Researcher: The target is a bacterial DUF433 domain-containing protein: MIDRITANPRILGGKPIIRGTRLSVEFILDLLASDVTEEEILEDYSHLTKDDIHACLRYAARSCKNEIYVEFGSVAA

The starting antibody Fv, numbered sequentially along each chain, is: VH: EVKLVESGGGLVKPGGSLKLSCTASGINFSHLFLSWVRQIPEKRLEWVASIDHEGFPEYPDSVKGRFTISRDNVRNILYLQMSSLRSEDTALYYCARGMDLRYWGQGTLVTVSS VL: DIVMTQAAFSNPVTLGTSASISCRSTKSVVDFNGKTFLYWYLQKPGQSPQLLIYQLSNRYSGVPDRFSSSGSGTDFTLRISRVEAEDVGVYYCAQSLNEPPTFGGGTKLEIK

A model of the two together, with the target as the first chain:
Amino acid sequence: MIDRITANPRILGGKPIIRGTRLSVEFILDLLASDVTEEEILEDYSHLTKDDIHACLRYAARSCKNEIYVEFGSVAA
Amino acid sequence: EVKLVESGGGLVKPGGSLKLSCTASGINFSHLFLSWVRQIPEKRLEWVASIDHEGFPEYPDSVKGRFTISRDNVRNILYLQMSSLRSEDTALYYCARGMDLRYWGQGTLVTVSS
Amino acid sequence: DIVMTQAAFSNPVTLGTSASISCRSTKSVVDFNGKTFLYWYLQKPGQSPQLLIYQLSNRYSGVPDRFSSSGSGTDFTLRISRVEAEDVGVYYCAQSLNEPPTFGGGTKLEIK
């Protein structure tokens, strides 16, 4: 499958975007988090596919795999 | 069902200005892709402005520098500020929703005439 | 800009027969995924344009199956089988692959 998420320094300061659009991964995730349904997104942004929305989710999931959170304050208390 | 409603059209002299509005009740505009499209009576349709969810506007060369699209996401109003109007700007102006112009209002007539 | 070209009038048709409306683009309207960003709109007298066909061949909700659309490259055809009196109006093709979106000049469907 062709990589659907890319970055272009000239678009949104280089934020991860869906290829061929100005739609950031962040924007799509914020819509989903605000209870905008996949179907509603596709109606307004008809250039997108379900695979594009899922690519945003996979991109975020991969980003989380590489992060380790350390809580300093809670252990000291 | 949500309907788009344009207003603010009228008669204006060349060189004049008008501000068009587009509203829809019961809908949040903040995430939408919105456009203005005009139709010269009984002639072709012409895209005249679009604005994305972040407020980034785009225009064709025919209106760039004279027209300004804007959005008020709190009040859910789309605007088209038109200035330096010419007779060739006479048209029925529609607002449209979606990147593929899927939903259209009924239009507001702008007449530019001496 | 991608220029969309249509003839201003169709050949007049008899009710109940088929009509075809042609559209050409100056460049391909196919994206890197193979999706064709070609659209058909109907404007009935006194009304705003209404979507009939999106992305080459998909009928919008409520559009009868006697409407169909096909094409390849830069040549596209809307077919209307069993033309009815309510099909009278102006048919516009449009592309939305590239900004700006652009429209054909419209083809008026005439009934004999």
């Amino acid at each position: 499958m062709i990589d659907r998420i890319t970055a272009n320094p000239r678009i949104l300061g280089g934020k991860p975007i869906i290829r061929g659009t100005r739609l950031s991964v962040e924007f799509i995730l914020d819509l989903l988090a605000s209870d905008v349904t996949e179907e509603e997104i596709l109606e307004d942004y008809s250039h997108l596919t379900k695979d594009d929305i899922h690519a945003c989710l996979r991109y975020a999931a991969r980003s989380c795999k590489n992060e380790i959170y350390v809580e300093f304050g809670s252990v000291a208390a | 069902e949500v309907k788009l409603v344009e207003s603010g059209g009228g008669l204006v002299k060349p060189g004049g200005s008008l501000k068009l509005s587009c509203t829809a009740s019961g809908i949040n505009f903040s995430h939408l892709f919105l456009s203005w499209v005009r139709q010269i009576p009984e002639k072709r349709l012409e895209w005249v402005a679009s604005i994305d969810h972040e407020g980034f506007p785009e225009y064709p060369d025919s209106v760039k520098g004279r027209f300004t699209i804007s959005r008020d996401n709190v009040r859910n109003i789309l605007y088209l500020q038109m200035s330096s109007l010419r007779s060739e700007d006479t048209a029925l102006y529609y607002c449209a929703r979606g990147m593929d112009l899927r939903y259209w209002g009924q239009g507001t007539l702008v007449t530019v005439s001496s | 800009d991608i220029v969309m070209t249509q003839a201003a009038f169709s050949n007049p048709v008899t009710l109940g027969t088929s009509a075809s409306i042609s559209c050409r683009s100056t460049k391909s309207v196919v994206d890197f995924n193979g999706k064709t960003f070609l659209y058909w709109y109907l404007q009935k007298p006194g009304q705003s344009p209404q979507l009939l066909i999106y992305q080459l061949s998909n009928r919008y909700s409520g559009v009868p199956d006697r409407f169909s659309s096909s094409g390849s490259g830069t040549d596209f055809t809307l077919r209307i089988s069993r033309v009815e009196a309510e099909d009278v109006g102006v048919y516009y093709c449009a592309q939305s692959l590239n900004e700006p979106p652009t429209f054909g000049g419209g083809t008026k469907l005439e009934i004999k």

Modeller: Every structure and effect here is predicted, and nothing comes from measurement.

Researcher: With H: and L: marking the binder's heavy and light chains, and target residues unprefixed, what do L:Phe37→Tyr in CDR-L1 and L:Gln55→Arg in CDR-L2 do?

Modeller: Predicted binding is weaker, so the starting design remains the parent. L:Tyr37 keeps the ring against His47 and adds a hydrogen bond to its backbone, but L:Arg55 loses the glutamine's bond to the Ser46 backbone. That loss may outweigh the addition.

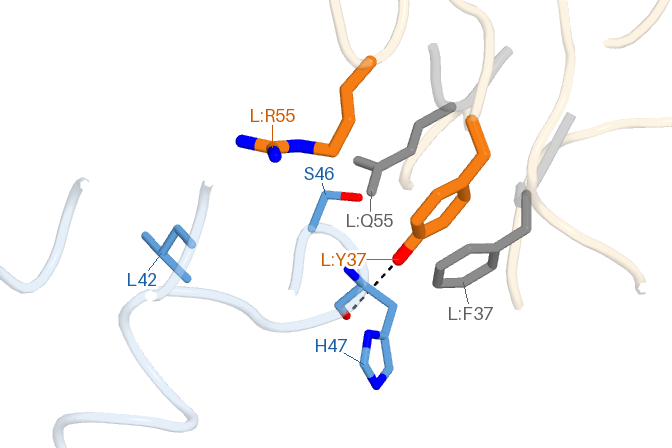
L:Phe37→Tyr and L:Gln55→Arg are shown near Leu42, Ser46 and His47, with old side chains gray, new ones orange and target residues blue. Only one of the repeated predictions is pictured each time, with dashes for its possible hydrogen bonds; only those that persist from model to model count as bonds in the text.

Researcher: What about H:Met99→Gln in CDR-H3 with L:Tyr60→Phe in CDR-L2?

Modeller: Computed binding goes up, and this candidate becomes the parent. H:Gln99 keeps methionine's backbone bond to Asp44 and its packing against Tyr45, while trading packing on His47 for hydrogen bonds to the Ser46 and His47 backbone. L:Lys35 also gains a bond to the Ser46 backbone. An amide plausibly suits this accessible main chain, though the edits are not separated. Neither ring at L:60 makes steady contact.

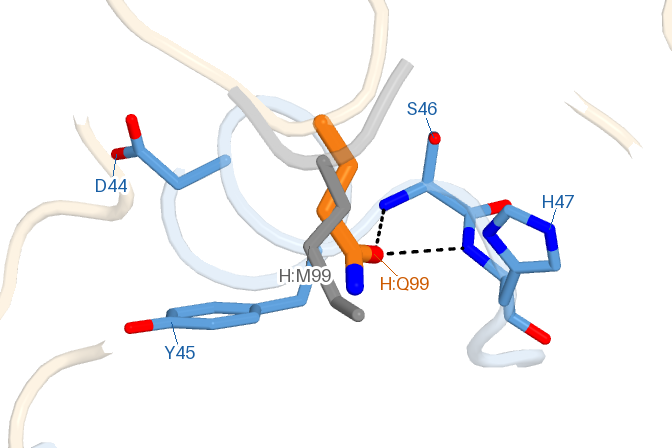
H:Met99→Gln is shown with Asp44, Tyr45, Ser46 and His47.

Researcher: And H:Phe56→Val in CDR-H2 with L:Phe37→Trp?

Modeller: That is a large predicted loss. Valine hardly reaches Arg22, where the phenylalanine rests. L:Trp37 lies against Ser46 as well as His47, but L:Lys35 loses its bonds to the Ser46 and Leu48 backbone, perhaps through crowding. Either edit could be responsible, and neither is kept.

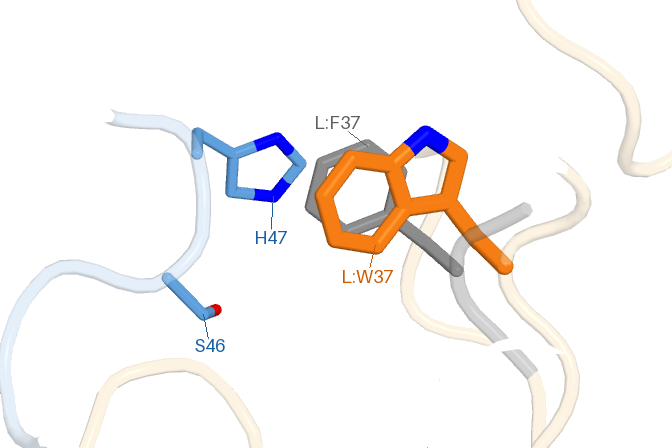
L:Phe37→Trp is shown beside Ser46 and His47.

Researcher: How do H:Leu32→Tyr in CDR-H1 and H:Arg102→Asn in CDR-H3 fare?

Modeller: Computed binding goes down, so the parent stays. Both new residues engage Asp44, and asparagine retains the bond to the Glu43 backbone. However, arginine's packing against Glu43 disappears, as do the H:His31 contact with Phe27 and the H:Gln99 bond to the His47 backbone. The additions apparently do not repay those losses.

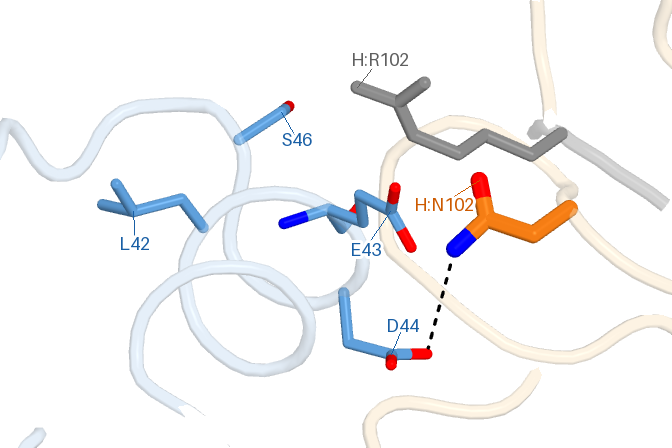
H:Arg102→Asn is shown with Leu42, Glu43, Asp44 and Ser46.

Researcher: What happens with H:His53→Leu in CDR-H2 and H:Asp100→Ser in CDR-H3?

Modeller: Predicted binding is far weaker, and both are dropped. In the parent, H:His53 sits against Leu23 and Phe27, and H:Asp100 against Ser46. The candidate cannot be placed reliably on the target, so there are no new contacts to explain the result.

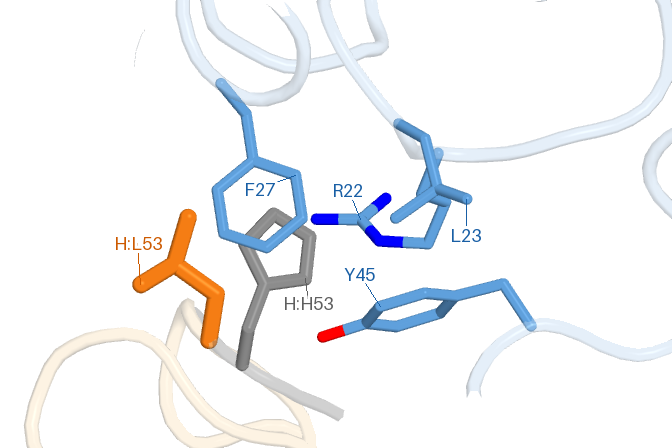
H:His53→Leu is shown with Arg22, Leu23, Phe27 and Tyr45.

Researcher: And H:Glu54→Asp in CDR-H2 with L:Glu99→Leu in CDR-L3?

Modeller: The pair is predicted to be beneficial and is carried forward. H:Asp54 still touches Leu12 and adds a salt bridge to Arg22, suggesting that the shorter side chain positions its charge better. L:99 has no stable contact before or after, though an indirect contribution is possible. The gain comes despite L:Gln55 losing its bond to Ser46.

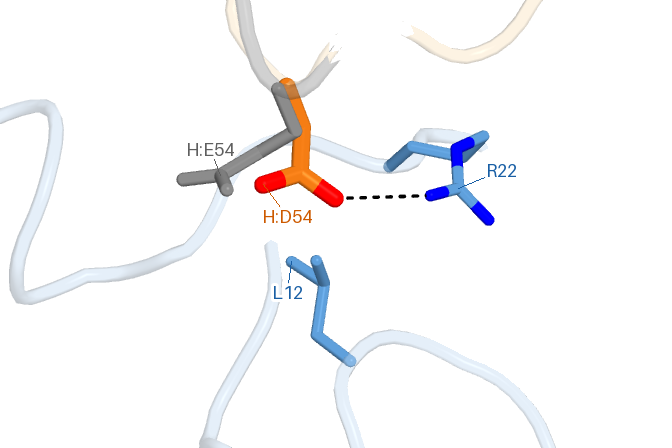
H:Glu54→Asp is shown beside Leu12 and Arg22.

Researcher: What of H:Gly98→Lys and H:Asp100→Arg, both in CDR-H3?

Modeller: Computed binding goes down sharply, and the parent stands. H:Arg100 forms salt bridges with Glu43 and Asp44 in place of aspartate's Ser46 contact, while H:Lys98 finds no steady partner where glycine grazes those acids. The binder shifts, losing the backbone bonds from H:His31 to Tyr45 and from H:Gln99 to Asp44. Matching charges seems insufficient when that alignment is disturbed.

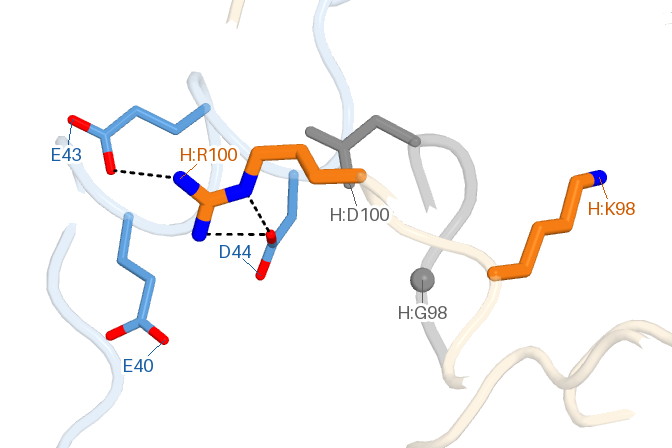
H:Gly98→Lys and H:Asp100→Arg are shown near Glu40, Glu43 and Asp44, with the parent overlaid on the new pose.

Researcher: How about H:Gln99→Trp with L:Ser96→Thr in CDR-L3?

Modeller: They are predicted to be neutral, so the parent is retained. Tryptophan keeps the backbone bond to Asp44 and leans on His47, giving up glutamine's other hydrogen bonds and its Tyr45 contact. L:Thr96 loses serine's bond to His47. New bonds to Ser46 from H:Asp100 and L:Gln55 may compensate.

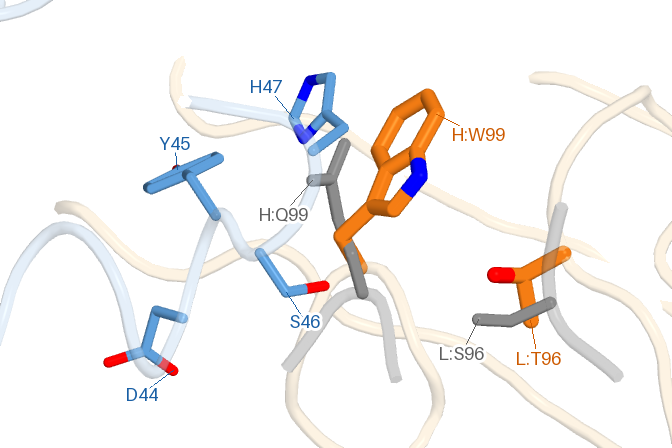
H:Gln99→Trp and L:Ser96→Thr are shown with Asp44, Tyr45, Ser46 and His47.

Researcher: And H:Phe33→Ile in CDR-H1 with H:Phe56→Gly?

Modeller: A large predicted loss rules this candidate out. Isoleucine still meets Tyr45, but glycine has no side chain to lay against Arg22. H:Asp54 also comes away from Leu12, and H:Gln99 from Tyr45. Removing two broad rings probably loosens the fit, though their shares are unclear.

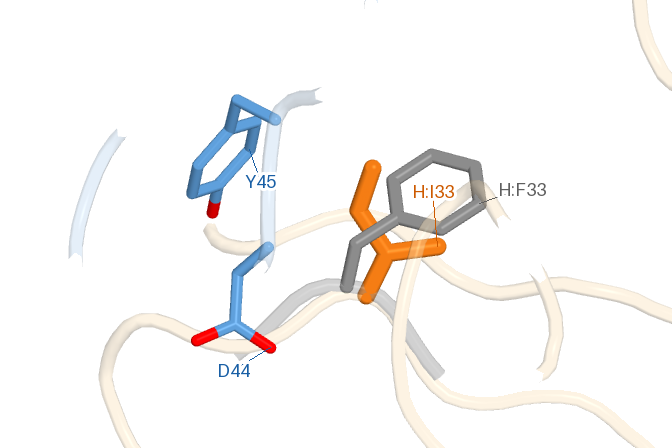
H:Phe33→Ile is shown beside Asp44 and Tyr45.

Researcher: What do H:Phe29→Ile in CDR-H1 and L:Lys35→Arg in CDR-L1 give?

Modeller: Predicted binding is stronger, making this the new parent. Lysine bonds to the backbone of Ser46 and Leu48, and arginine adds His47 to those. Its guanidinium group spreads hydrogen-bond donors more widely, which may suit a run of backbone carbonyls. H:29 has no lasting contact in either form, but could influence its loop.

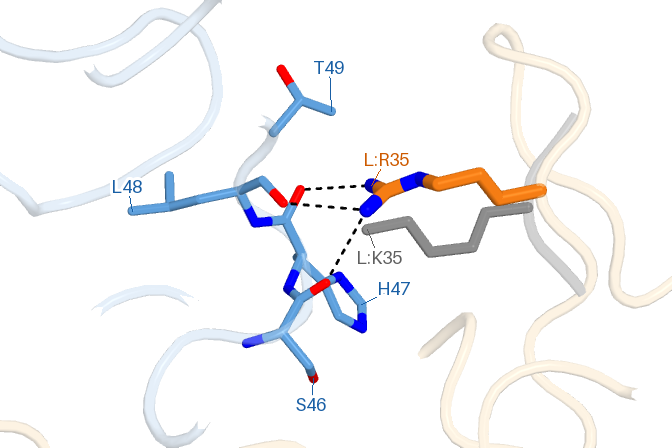
L:Lys35→Arg is shown with Ser46, His47, Leu48 and Thr49.

Researcher: What about H:Phe33→Thr with H:Arg97→Lys in CDR-H3?

Modeller: The pair is predicted to be strongly deleterious and is discarded. Lysine preserves the salt bridge to Asp44, but threonine only brushes Tyr45, and H:His53 loses touch with Leu23. Lost aromatic packing is a plausible cause, although the lysine may also cost something.

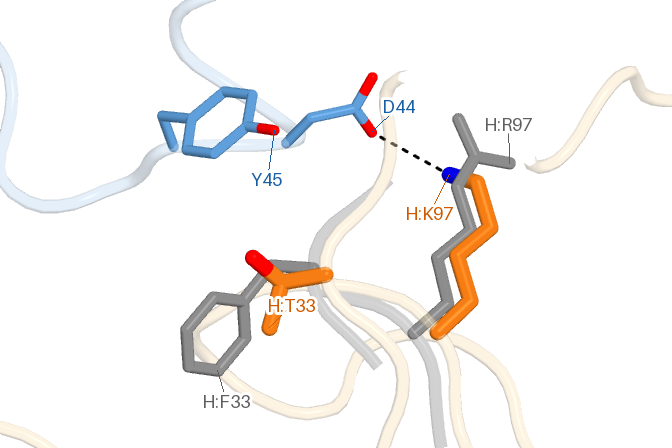
H:Phe33→Thr and H:Arg97→Lys are shown beside Asp44 and Tyr45.

Researcher: And H:Gly98→Asp with L:Arg35→Lys?

Modeller: Computed binding falls steeply, so the parent stays. No dependable pose emerges. Earlier parents accommodate L:Lys35, so suspicion falls mainly on H:Asp98, which puts bulk and negative charge where glycine lies close to Asp44.

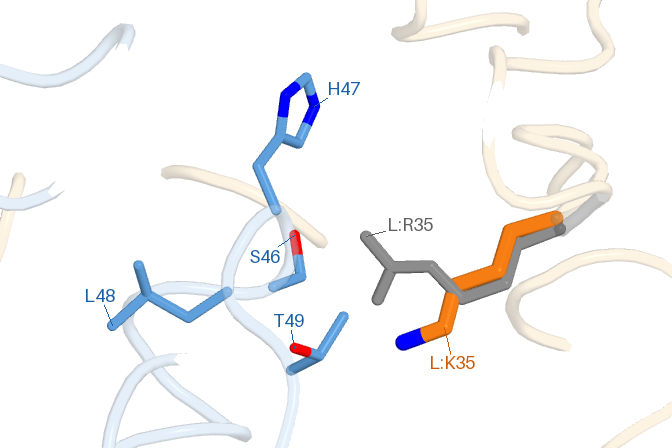
L:Arg35→Lys is shown near Ser46, His47, Leu48 and Thr49, with the candidate overlaid on the parent's pose.

Researcher: How does H:His31→Tyr in CDR-H1 do with L:Phe60→Asn?

Modeller: Predicted binding is about unchanged, and neither is adopted. Tyrosine reproduces histidine's packing against Phe27 and Leu31 and its backbone bond to Tyr45, so either ring seems to serve. Glu43 loses a faint contact with L:60 and a hydrogen bond from H:Arg102, without evident net cost.

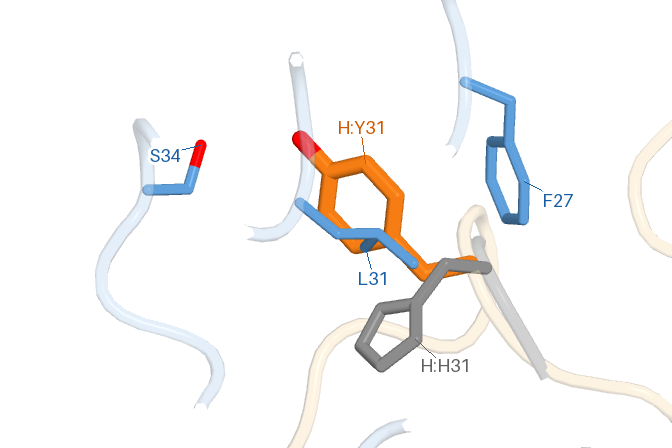
H:His31→Tyr is shown with Phe27, Leu31 and Ser34.

Researcher: What follows from H:Leu32→Ile with L:Asn33→Val in CDR-L1?

Modeller: It is a predicted loss, leaving the parent in place. Isoleucine packs against Asp44, which leucine only skims, and valine loses asparagine's marginal contact with Thr49. These small differences do not explain the outcome.

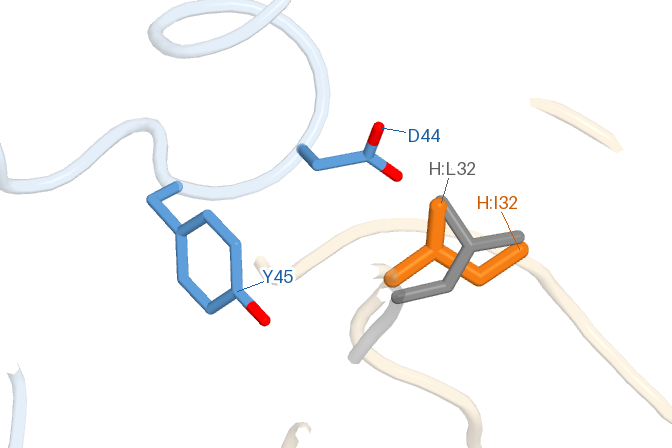
H:Leu32→Ile is shown beside Asp44 and Tyr45.

Researcher: And H:Phe33→Tyr with H:Arg102→Ser?

Modeller: Predicted binding is weaker, so both are set aside. Tyrosine maintains the ring contact with Tyr45. Serine loses arginine's packing against Glu43 and the bond to its backbone, probably for lack of reach, which may account for the decline.

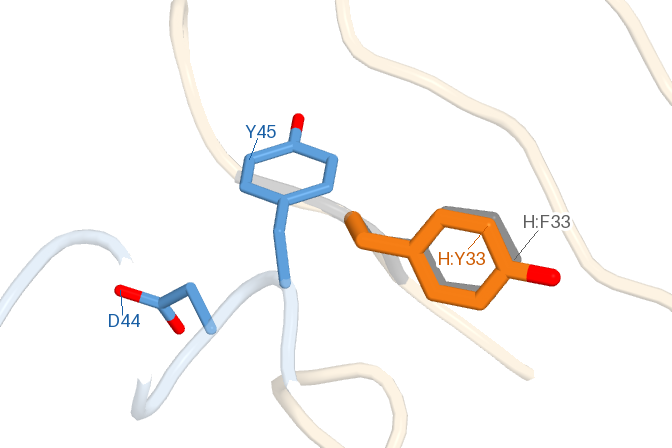
H:Phe33→Tyr is shown with Asp44 and Tyr45.

Researcher: What if H:Phe33→Tyr comes with H:Gly55→Ser in CDR-H2?

Modeller: That combination is predicted to be neutral, and the parent remains. H:Tyr33 again rests on Tyr45, and neither residue at H:55 holds a target contact. This suggests that tyrosine is tolerated and that the previous loss owes more to H:Arg102→Ser.

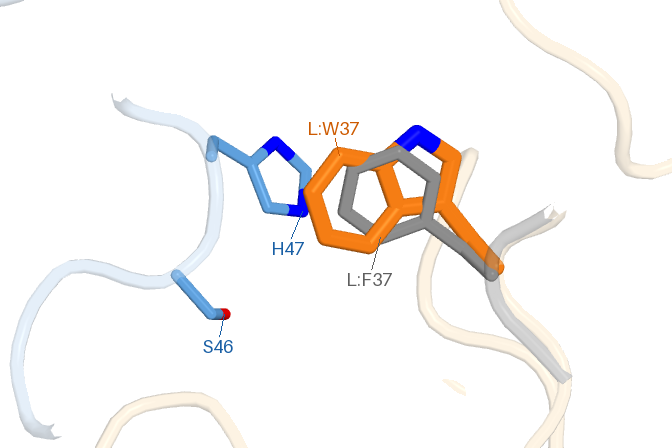
L:Phe37→Trp is shown near Ser46 and His47, with the candidate overlaid on the parent's pose.

Researcher: Taking the candidate that falls between those two tyrosine pairs, what do H:Phe56→Ile and L:Phe37→Trp do against the same parent?

Modeller: Computed binding goes far down, and neither is kept. The parent's rings lie against Arg22 and His47 respectively, but the candidate's placement is too uncertain to read contacts from. As with H:Val56, the smaller side chain comes with L:Trp37, so their effects remain entangled.

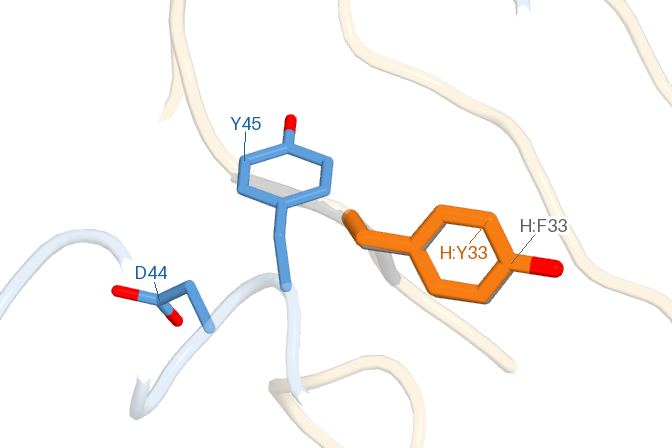
H:Phe33→Tyr, from the candidate with H:Gly55→Ser, is shown beside Asp44 and Tyr45.

Researcher: How about H:Gly98→Leu with H:Asp100→Glu?

Modeller: Predicted binding is much weaker, and the parent is unchanged. Both edits add bulk where the parent approaches Asp44 and Ser46, and no trustworthy pose results. Basic, acidic and hydrophobic replacements at H:98 all accompany large losses, so the loop may need glycine's size or flexibility, though each comes with another edit.

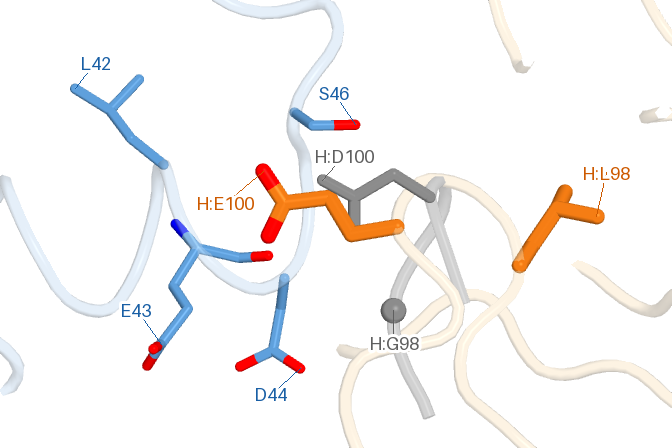
H:Gly98→Leu and H:Asp100→Glu are shown near Leu42, Glu43, Asp44 and Ser46, with the candidate overlaid on the parent's pose.

Researcher: Which design is best overall?

Modeller: The one carrying H:Phe29→Ile, H:Glu54→Asp, H:Met99→Gln, L:Lys35→Arg, L:Tyr60→Phe and L:Glu99→Leu. Its predicted binding is far stronger than the start's, and its interface is modelled with confidence. The sequence is: VH: EVKLVESGGGLVKPGGSLKLSCTASGINISHLFLSWVRQIPEKRLEWVASIDHDGFPEYPDSVKGRFTISRDNVRNILYLQMSSLRSEDTALYYCARGQDLRYWGQGTLVTVSS VL: DIVMTQAAFSNPVTLGTSASISCRSTKSVVDFNGRTFLYWYLQKPGQSPQLLIYQLSNRFSGVPDRFSSSGSGTDFTLRISRVEAEDVGVYYCAQSLNLPPTFGGGTKLEIK

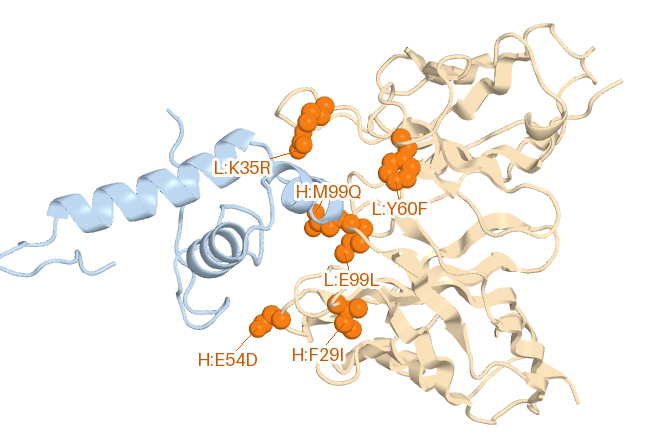
The whole final complex is shown with the target pale blue, the binder pale orange and side chains that differ from the start as orange spheres.

Researcher: What does this target want from a binder?

Modeller: The predictions favor hydrogen bonds to the backbone from Glu43 to Leu48, supplied by H:Gln99, H:Arg102 and L:Arg35, alongside a salt bridge from H:Arg97 to Asp44. Around Arg22, they favor short acids at H:52 and H:54 and a phenylalanine at H:56. Rings provide much of the remaining packing: histidine or tyrosine at H:31 against Phe27 and Leu31, phenylalanine or tyrosine at H:33 against Tyr45, H:His53 against Leu23 and Phe27, and L:Phe37 against His47.

They disfavor candidates that remove the rings at H:33, H:53 or H:56, put tryptophan at L:37, shorten H:Arg102, or replace H:Gly98 or H:Asp100. Since the edits come in pairs, these preferences are inferences. Overall, the predicted gains come with added polar contacts that leave the existing pose intact.